The site on this target, a phosphohistidine phosphatase from Streptomyces, poses a problem of mixed chemistry. Proline, glycine and aliphatic residues form a nonpolar surface, with acidic and basic side chains close by. A binder has to cover the nonpolar part while leaving the charged groups paired or exposed to water.

Target sequence: MSVDVPRSIVLLRHAKADWPQVADHERPLADRGRQEAPLAGEWIAAQGLSPQRTLCSTATRTRETWKLVVQHLPHRPKTVYEERLYEAPPGQIIEVVNETPDEVRDLLVIGHNPGMQAVADLVAGSAQEEARARLERGFPTAAVAVLRFSGPWKSVEPGSAELTAFWTPHS

The starting design is a helical, arginine-rich minibinder of 68 residues: ELSPDEMLRRFRELDRYFRRNVRGRYDRFQYRFLRRRFRYHYRRGDYRQARQFLRYFYRFYLRYRRRR

The two are predicted to dock like this:
């Protein structure tokens, strides 16, 4: 098991959710979100990324986002529905990411703001200039950040990765 | 909806609390991140986003206080 193996963290904020009279955890996607989520999947595939594992928050809106995204990936990753990602702060997201087995090269994480923007900002010790500029403006629903690092998953910490891309459905 | 002055007043209360109380690597980052995001939107007059980040900041305060 090589500690110098390049790995990717793909951060996806759930697509736009609706506001019917249900608990927050059970909010479904809005029509716009259902239209935009597949675009994120198409973009991830177009980058040559093939996640072997997905960590998806248990919320309905993240599960529904995932169902629409996964259809566009070259291979279906092993999926873990993780309660600790539901509206998680960045430190908790990092702890969950650190538990990833080292045989995983590319990890997809589907969660919520402000945690998605916060963890992207925290973990990126360096960044492609355009990606940093886009992330600084915000992390909208269905947006994707790609962070790359070398080493084991337990080594993911503040400043340990490079932000190599940031995509939004309305770039 | 909170006025800009009310937002700033509540932000300053939260900012003072965390300056005095925040401990731990990730909680310090979370505090600084939320402070920076609120100021960014407030300074630009983007009060919708400023209110959203003030809500995030207050939720962080409630969770942080419960852990202490």
């Amino acid at each position: 098991m090589s500690v110098d193996v390049p790995r990717s963290i793909v951060l996806l904020r759930h697509a736009k959710a609706d506001w019917p009279q249900v608990a927050d955890h059970e909010r479904p996607l809005a029509d716009r979100g259902r239209q935009e989520a597949p675009l994120a999947g198409e973009w991830i595939a177009a980058q040559g990324l093939s996640p072997q594992r997905t960590l998806c928050s248990t919320a309905t809106r993240t599960r529904e986002t995932w169902k629409l995204v996964v259809q566009h990936l070259p291979h279906r990753p092993k999926t873990v529905y993780e309660e600790r990602l539901y509206e998680a702060p960045p430190g908790q997201i990092i702890e969950v990411v650190n538990e990833t087995p080292d045989e995983v090269r590319d990890l997809l994480v589907i969660g919520h703001n402000p945690g998605m923007q916060a963890v992207a900002d925290l973990v990126a010790g360096s960044a492609q200039e355009e990606a940093r500029a886009r992330l600084e403006r915000g992390f909208p629903t269905a947006a994707v950040a790609v962070l790359r690092f070398s080493g084991p998953w337990k080594s993911v910490e503040p400043g340990s990765a490079e932000l190599t891309a940031f995509w939004t459905p309305h770039s | 909806e909170l006025s800009p002055d009310e937002m700033l007043r509540r932000f300053r209360e939260l900012d003072r609390y965390f300056r005095r109380n925040v401990r731990g690597r990730y909680d310090r980052f979370q505090y600084r991140f939320l402070r920076r995001r609120f100021r960014y939107h407030y300074r630009r007059g983007d009060y919708r986003q400023a209110r959203q980040f003030l809500r995030y900041f207050y939720r962080f305060y409630l969770r942080y206080r419960r852990r202490r």

All structures and effects here come from computational prediction, and none has been confirmed by experiment. Each mutant is made from and compared with the parent sequence, meaning the best design up to that point.

## Mutant 1

Binder Tyr40 to Gln is strongly disfavored by the calculation. Tyr40, in the second helix, only grazes target Glu136 and Arg137, and glutamine keeps just a faint contact with Glu136. Elsewhere, binder Arg37 settles against Glu136 and binder Phe29 leaves target Pro90. The ring may help position its neighbors, but its light contacts do not explain so large a loss.

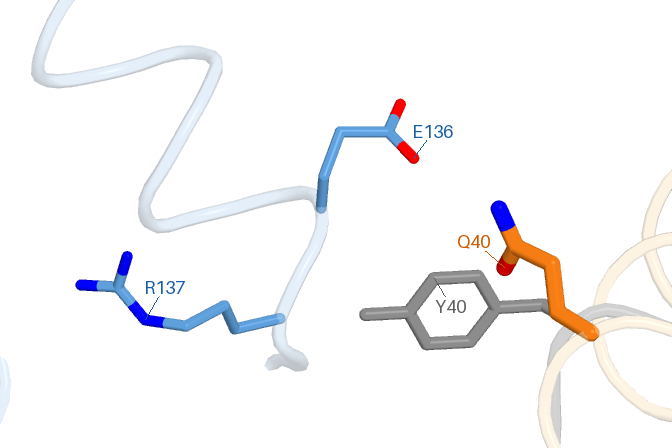
Binder Tyr40 to Gln beside target Glu136 and Arg137, with the old side chain in gray, the new one in orange and target residues in blue. In every panel, a dashed line is a polar contact in that particular model; the text goes by what most predictions agree on, which may be fewer bonds.

## Mutant 2

With Phe29 to Asn, the binder is far less likely to bind, by the model. Phe29, also in the second helix, lies against target Pro90, Ala118 and Leu122, whereas the mutant cannot be placed on the target with confidence. A small polar amide probably covers this nonpolar patch poorly and is costly to take out of water. The parent sequence stands.

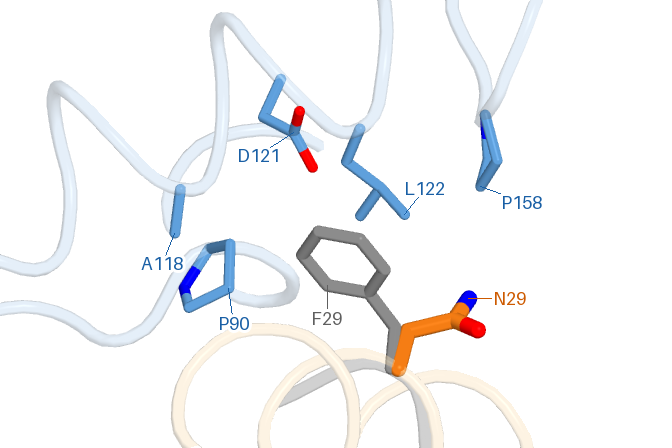
Phe29 to Asn, with target Pro90, Ala118, Asp121, Leu122 and Pro158.

## Mutant 3

Gln49 to Asp and Arg55 to Tyr are together predicted to be beneficial. Both positions are in the third helix, and neither has a lasting target contact before or after. Binder Phe29 shifts from target Pro90 and Ala118 toward Pro158. The contacts give no clear reason for the gain, though reducing the binder's large positive charge might help. Both mutations enter the parent sequence.

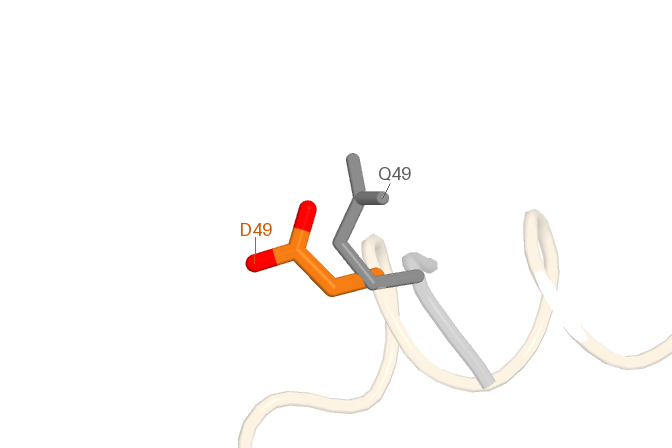
Gln49 to Asp, with no target residue near enough to be drawn.

## Mutant 4

Combining Arg25 to Ile, Phe29 to Tyr and Arg36 to His gives a mutant that underperforms in silico. Arg25 forms a salt bridge with target Glu157 and rests on Pro158, and isoleucine does neither. His36 trades the salt bridge to target Asp121 for a hydrogen bond to Glu136.

Tyr29 keeps target Leu122, exchanges Pro158 for Pro90 and Ala118, and hydrogen bonds to Asp121 and the Ala118 backbone. These new bonds may fail to repay the lost charge pairs, but the three effects cannot be separated.

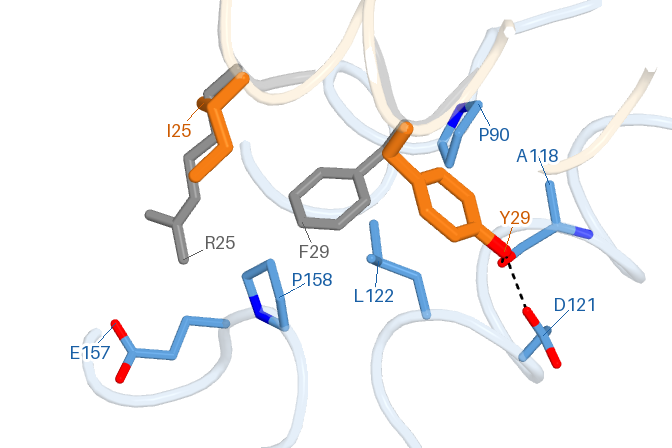
Phe29 to Tyr and Arg25 to Ile, with target Pro90, Ala118, Asp121, Leu122, Glu157 and Pro158.

## Mutant 5

The mutant carrying Tyr26 to Trp, Arg37 to Leu and Tyr56 to Phe is expected to be a much weaker binder. No reliable complex emerges. In the parent sequence, Tyr26 covers target Gly91, Ile94 and Pro158, while Tyr56 lies on target Asn113 and Pro114. Arg37 holds target Glu136 through a salt bridge and a hydrogen bond to its backbone. Tryptophan could be too bulky, and leucine cannot make those polar bonds, but no one mutation can be blamed.

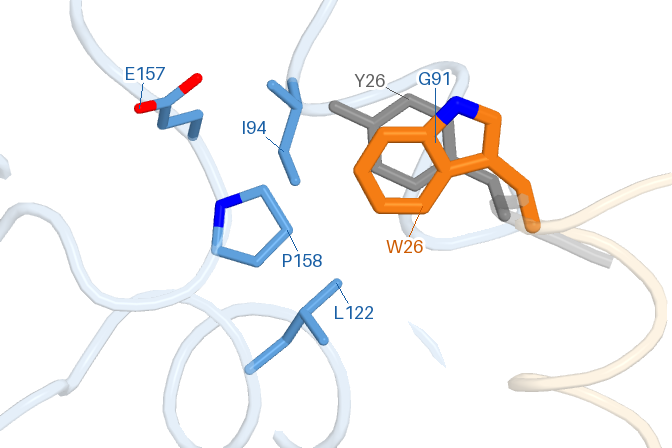
Tyr26 to Trp, with target Gly91, Ile94, Leu122, Glu157 and Pro158.

## Mutant 6

Arg37 to Lys with Phe53 to Leu is predicted to be highly deleterious. Again the binding geometry is uncertain. Lysine keeps the charge of Arg37 but lacks the broad guanidinium group that engages target Glu136. Phe53, in the third helix, only brushes target Pro114 and Gln117, though it may also support the binder's fold. Either mutation could be responsible.

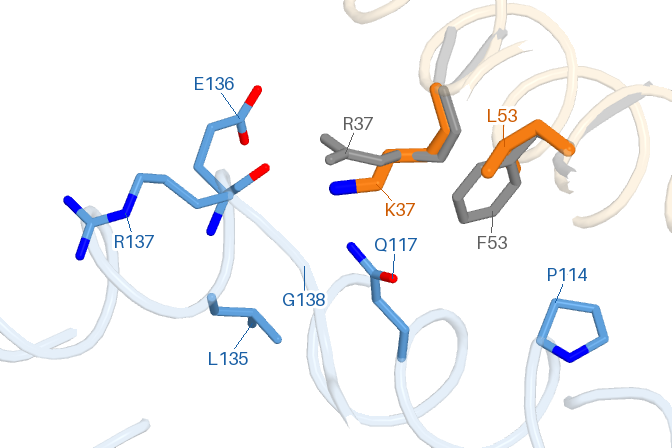
Arg37 to Lys and Phe53 to Leu, laid onto the parent's pose, with target Pro114, Gln117, Glu136, Arg137 and Gly138.

## Mutant 7

Arg37 to Lys alone heavily underperforms in silico. Lysine retains the hydrogen bond to the backbone of target Glu136 but loses the salt bridge. One possibility is that its charge sits at the interface without an adequate partner. This mutation is enough for a large loss, so the previous mutant says little about Leu53. Arg37 stays.

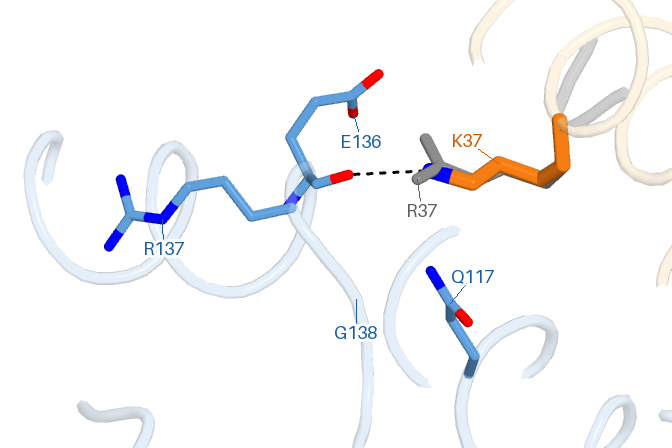
Arg37 to Lys, with target Gln117, Glu136, Arg137 and Gly138.

## Mutant 8

The calculation favors Gln30 to Glu. This second-helix residue rests on target Pro90 both before and after, and no new salt bridge to the target appears. Glutamate is nearly the same shape as glutamine, so the benefit plausibly comes from charge, perhaps by offsetting the binder's many arginines. Glu30 joins the parent sequence.

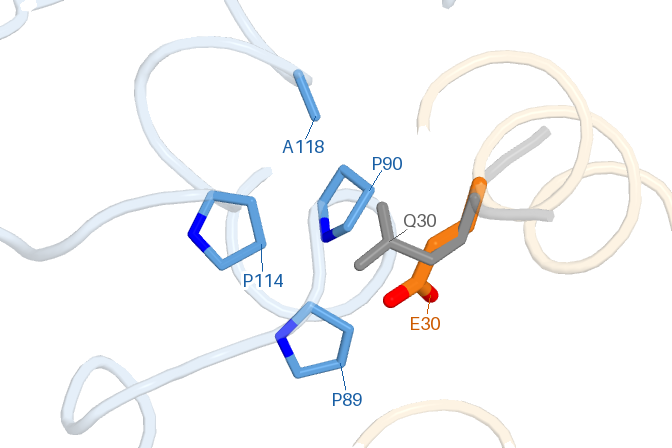
Gln30 to Glu, with target Pro89, Pro90, Pro114 and Ala118.

## Mutant 9

Tyr56 to Pro makes the design less likely to bind, by the model. Proline still touches target Pro114 but no longer reaches Asn113, and its missing backbone NH may disturb the third helix.

The second helix also shifts. Binder Tyr26 gains target Leu122, Phe29 moves from Pro158 to Pro90 and Ala118, and Phe33 loses Asp121. The parent keeps Tyr56.

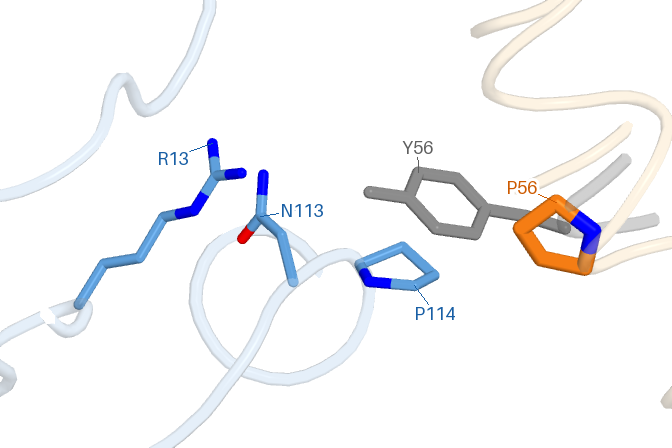
Tyr56 to Pro, with target Arg13, Asn113 and Pro114.

## Mutant 10

Tyr26 to Leu plus Glu30 to Val is expected to give a far weaker binder. Val30 still rests on target Pro90, but Leu26 meets Leu122 in place of Gly91, Ile94 and Pro158. Binder Phe29 slides from Pro158 toward Ala118 and Asp121, Arg25 loses its salt bridge to Glu157, and Arg63 leaves Pro89.

A flat ring can lie close over a glycine, which a branched side chain probably does less well. Removing the Glu30 charge may also contribute.

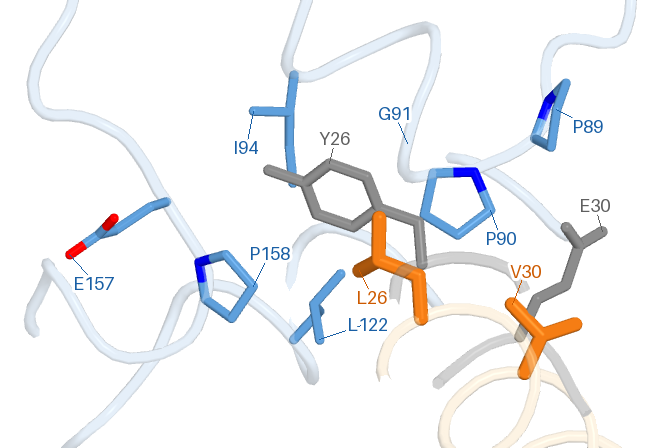
Tyr26 to Leu and Glu30 to Val, with target Pro90, Gly91, Ile94, Leu122, Glu157 and Pro158.

## Mutant 11

The calculation strongly disfavors Glu30 to Ala paired with Phe33 to Leu. The mutant has no dependable placement on the target. In the parent sequence, Glu30 touches target Pro90, and Phe33, one helical turn along, spreads across target Gln117, Ala118 and Asp121. Shrinking both side chains may hollow out the middle of the interface, although their separate costs are unknown.

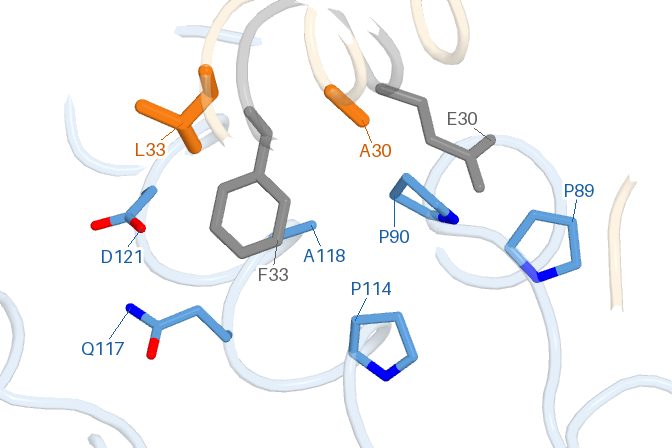
Phe33 to Leu and Glu30 to Ala, with target Pro90, Pro114, Gln117, Ala118 and Asp121.

## Mutant 12

Tyr26 to Ile and Arg59 to Tyr together fall far below the parent sequence in silico. Ile26 keeps target Pro158 but gives up Gly91 and Ile94, and the salt bridge from binder Arg25 to target Glu157 again disappears. In the third helix, Arg59 only skims target Glu87, and Tyr59 has no consistent contact. The lost coverage at position 26 looks the likelier cause, though it is not isolated.

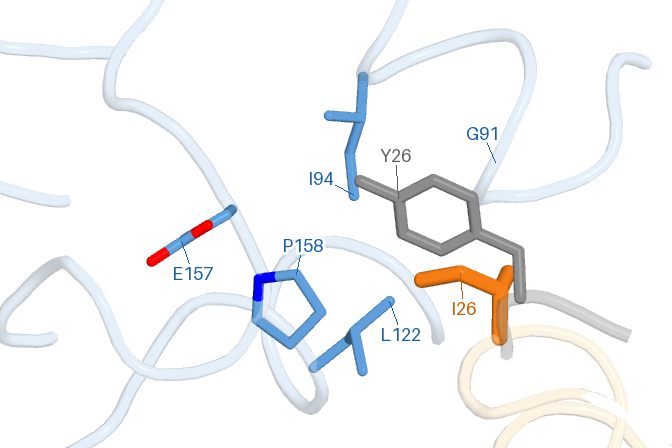
Tyr26 to Ile, with target Gly91, Ile94, Leu122, Glu157 and Pro158.

## Mutant 13

For Tyr26 to Val with Arg63 to Tyr, the predicted effect is severely deleterious. The short valine makes only glancing contact with target Gly91, Leu122 and Pro158. Binder Arg25 loses Glu157, and Phe29 moves from Pro158 toward Asp121. Tyr63, in the third helix, rests on target Pro89 as the arginine does. The recurring loss of the Arg25 salt bridge suggests that Tyr26 helps seat this end of the second helix.

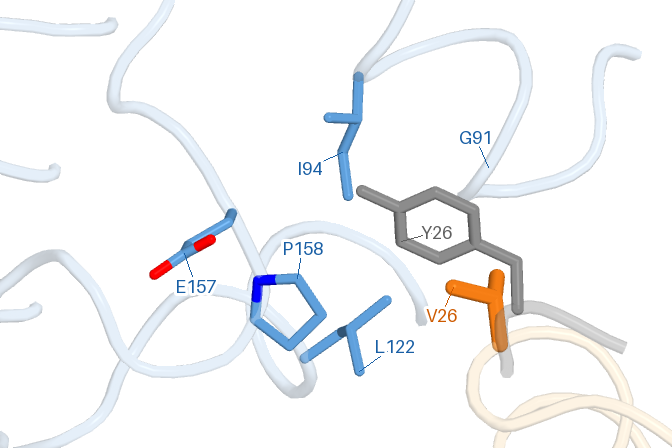
Tyr26 to Val, with target Gly91, Ile94, Leu122, Glu157 and Pro158.

## Mutant 14

On its own, Arg63 to Tyr is disfavored by the calculation. Here the tyrosine leaves target Pro89 and just brushes Gln92, while binder Glu30 picks up Pro89. A flexible, charged side chain may suit this edge better than a rigid ring. The loss is milder than in the previous mutant, which suggests that Val26 carries a cost of its own. The parent sequence is unchanged.

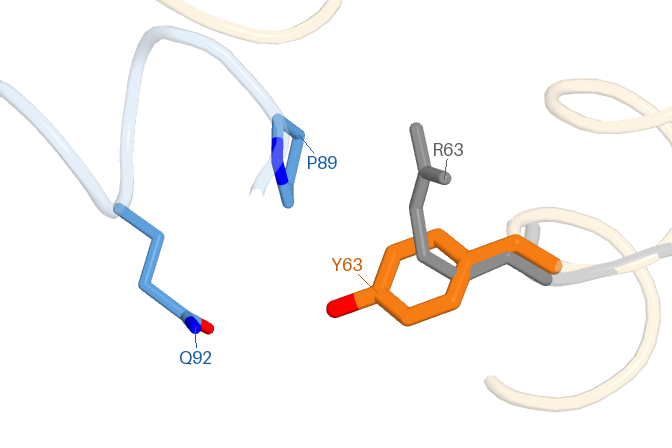
Arg63 to Tyr, with target Pro89 and Gln92.

## Mutant 15

Arg37 to Met is predicted to be about neutral. Methionine gives up both the salt bridge and the backbone hydrogen bond to target Glu136, touching it and Gln117 only lightly. However, binder Arg36 now forms a salt bridge with Glu136.

This substitute pairing may explain why methionine is tolerated while lysine, which brings no such rescue, is not. The bonds made by Arg37 thus appear replaceable. With no gain, the parent keeps arginine.

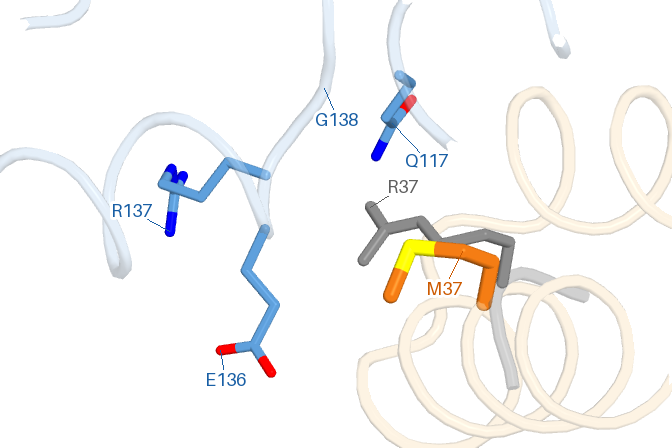
Arg37 to Met, with target Gln117, Glu136, Arg137 and Gly138.

## Mutant 16

The mutant with Asp27 to Pro, Arg28 to Tyr and Phe29 to Leu outperforms the parent sequence in silico. Leu29 preserves the contacts of phenylalanine with target Leu122 and Pro158, so an aromatic ring seems unnecessary here. Positions 27 and 28 stay clear of the target, although proline might stiffen the early part of the second helix. The contacts do not explain the gain or assign it to one mutation, and all three are carried forward.

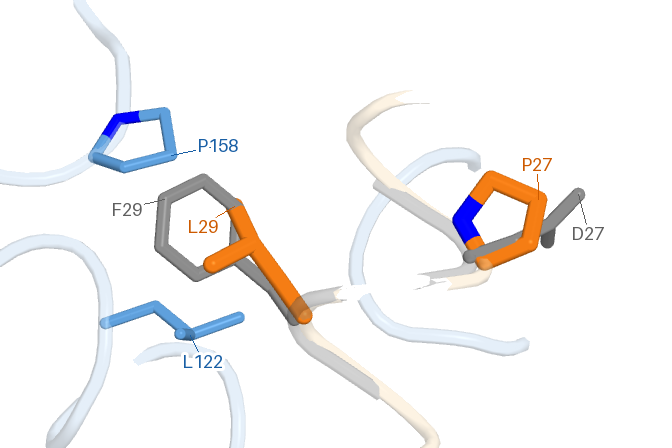
Phe29 to Leu and Asp27 to Pro, with target Leu122 and Pro158.

## What the target wants

Mutant 16 is the best design overall: ELSPDEMLRRFRELDRYFRRNVRGRYPYLEYRFLRRRFRYHYRRGDYRDARQFLYYFYRFYLRYRRRR

It carries Asp27 to Pro, Arg28 to Tyr, Phe29 to Leu, Gln30 to Glu, Gln49 to Asp and Arg55 to Tyr. It is expected to be a much stronger binder than the starting design, and its interface is modelled with confidence.

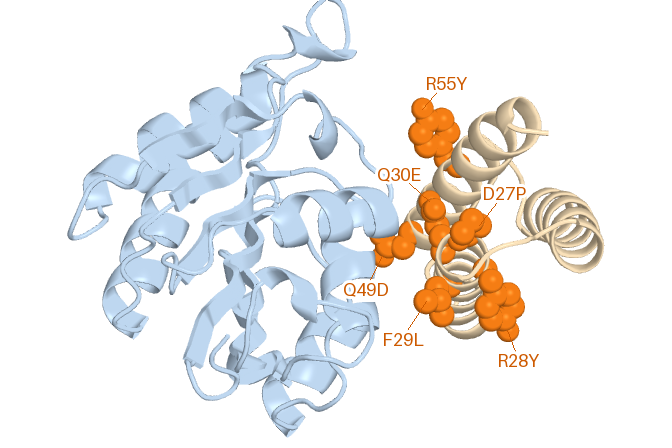
The final complex, with the target in pale blue, the binder in pale orange and side chains that differ from the start as orange spheres.

The predictions favor a binder whose second helix covers the nonpolar surface. Binder Tyr26 lies over target Gly91, Ile94 and Pro158, a hydrophobic residue at 29 meets Leu122 and Pro158, and Glu30 rests on Pro90. Binder Phe33 spans target Gln117, Ala118 and Asp121, while Leu34 and, from the third helix, Tyr56 cover Pro114.

Around this core, the favored designs pair arginines with the target's acids: Arg25 with Glu157, Arg36 with Asp121 and Arg37 with Glu136. Methionine is tolerated at 37, possibly because Arg36 steps in. Binder Tyr40 beside target Glu136 and Arg63 on Pro89 are also worth keeping, and positions away from the target offer room for gains.

The calculations argue against Asn29, Lys37, Gln40, Pro56 and Tyr63, each tested alone. They also discourage replacing Tyr26 or shrinking Phe33, although that evidence comes only from combined mutations.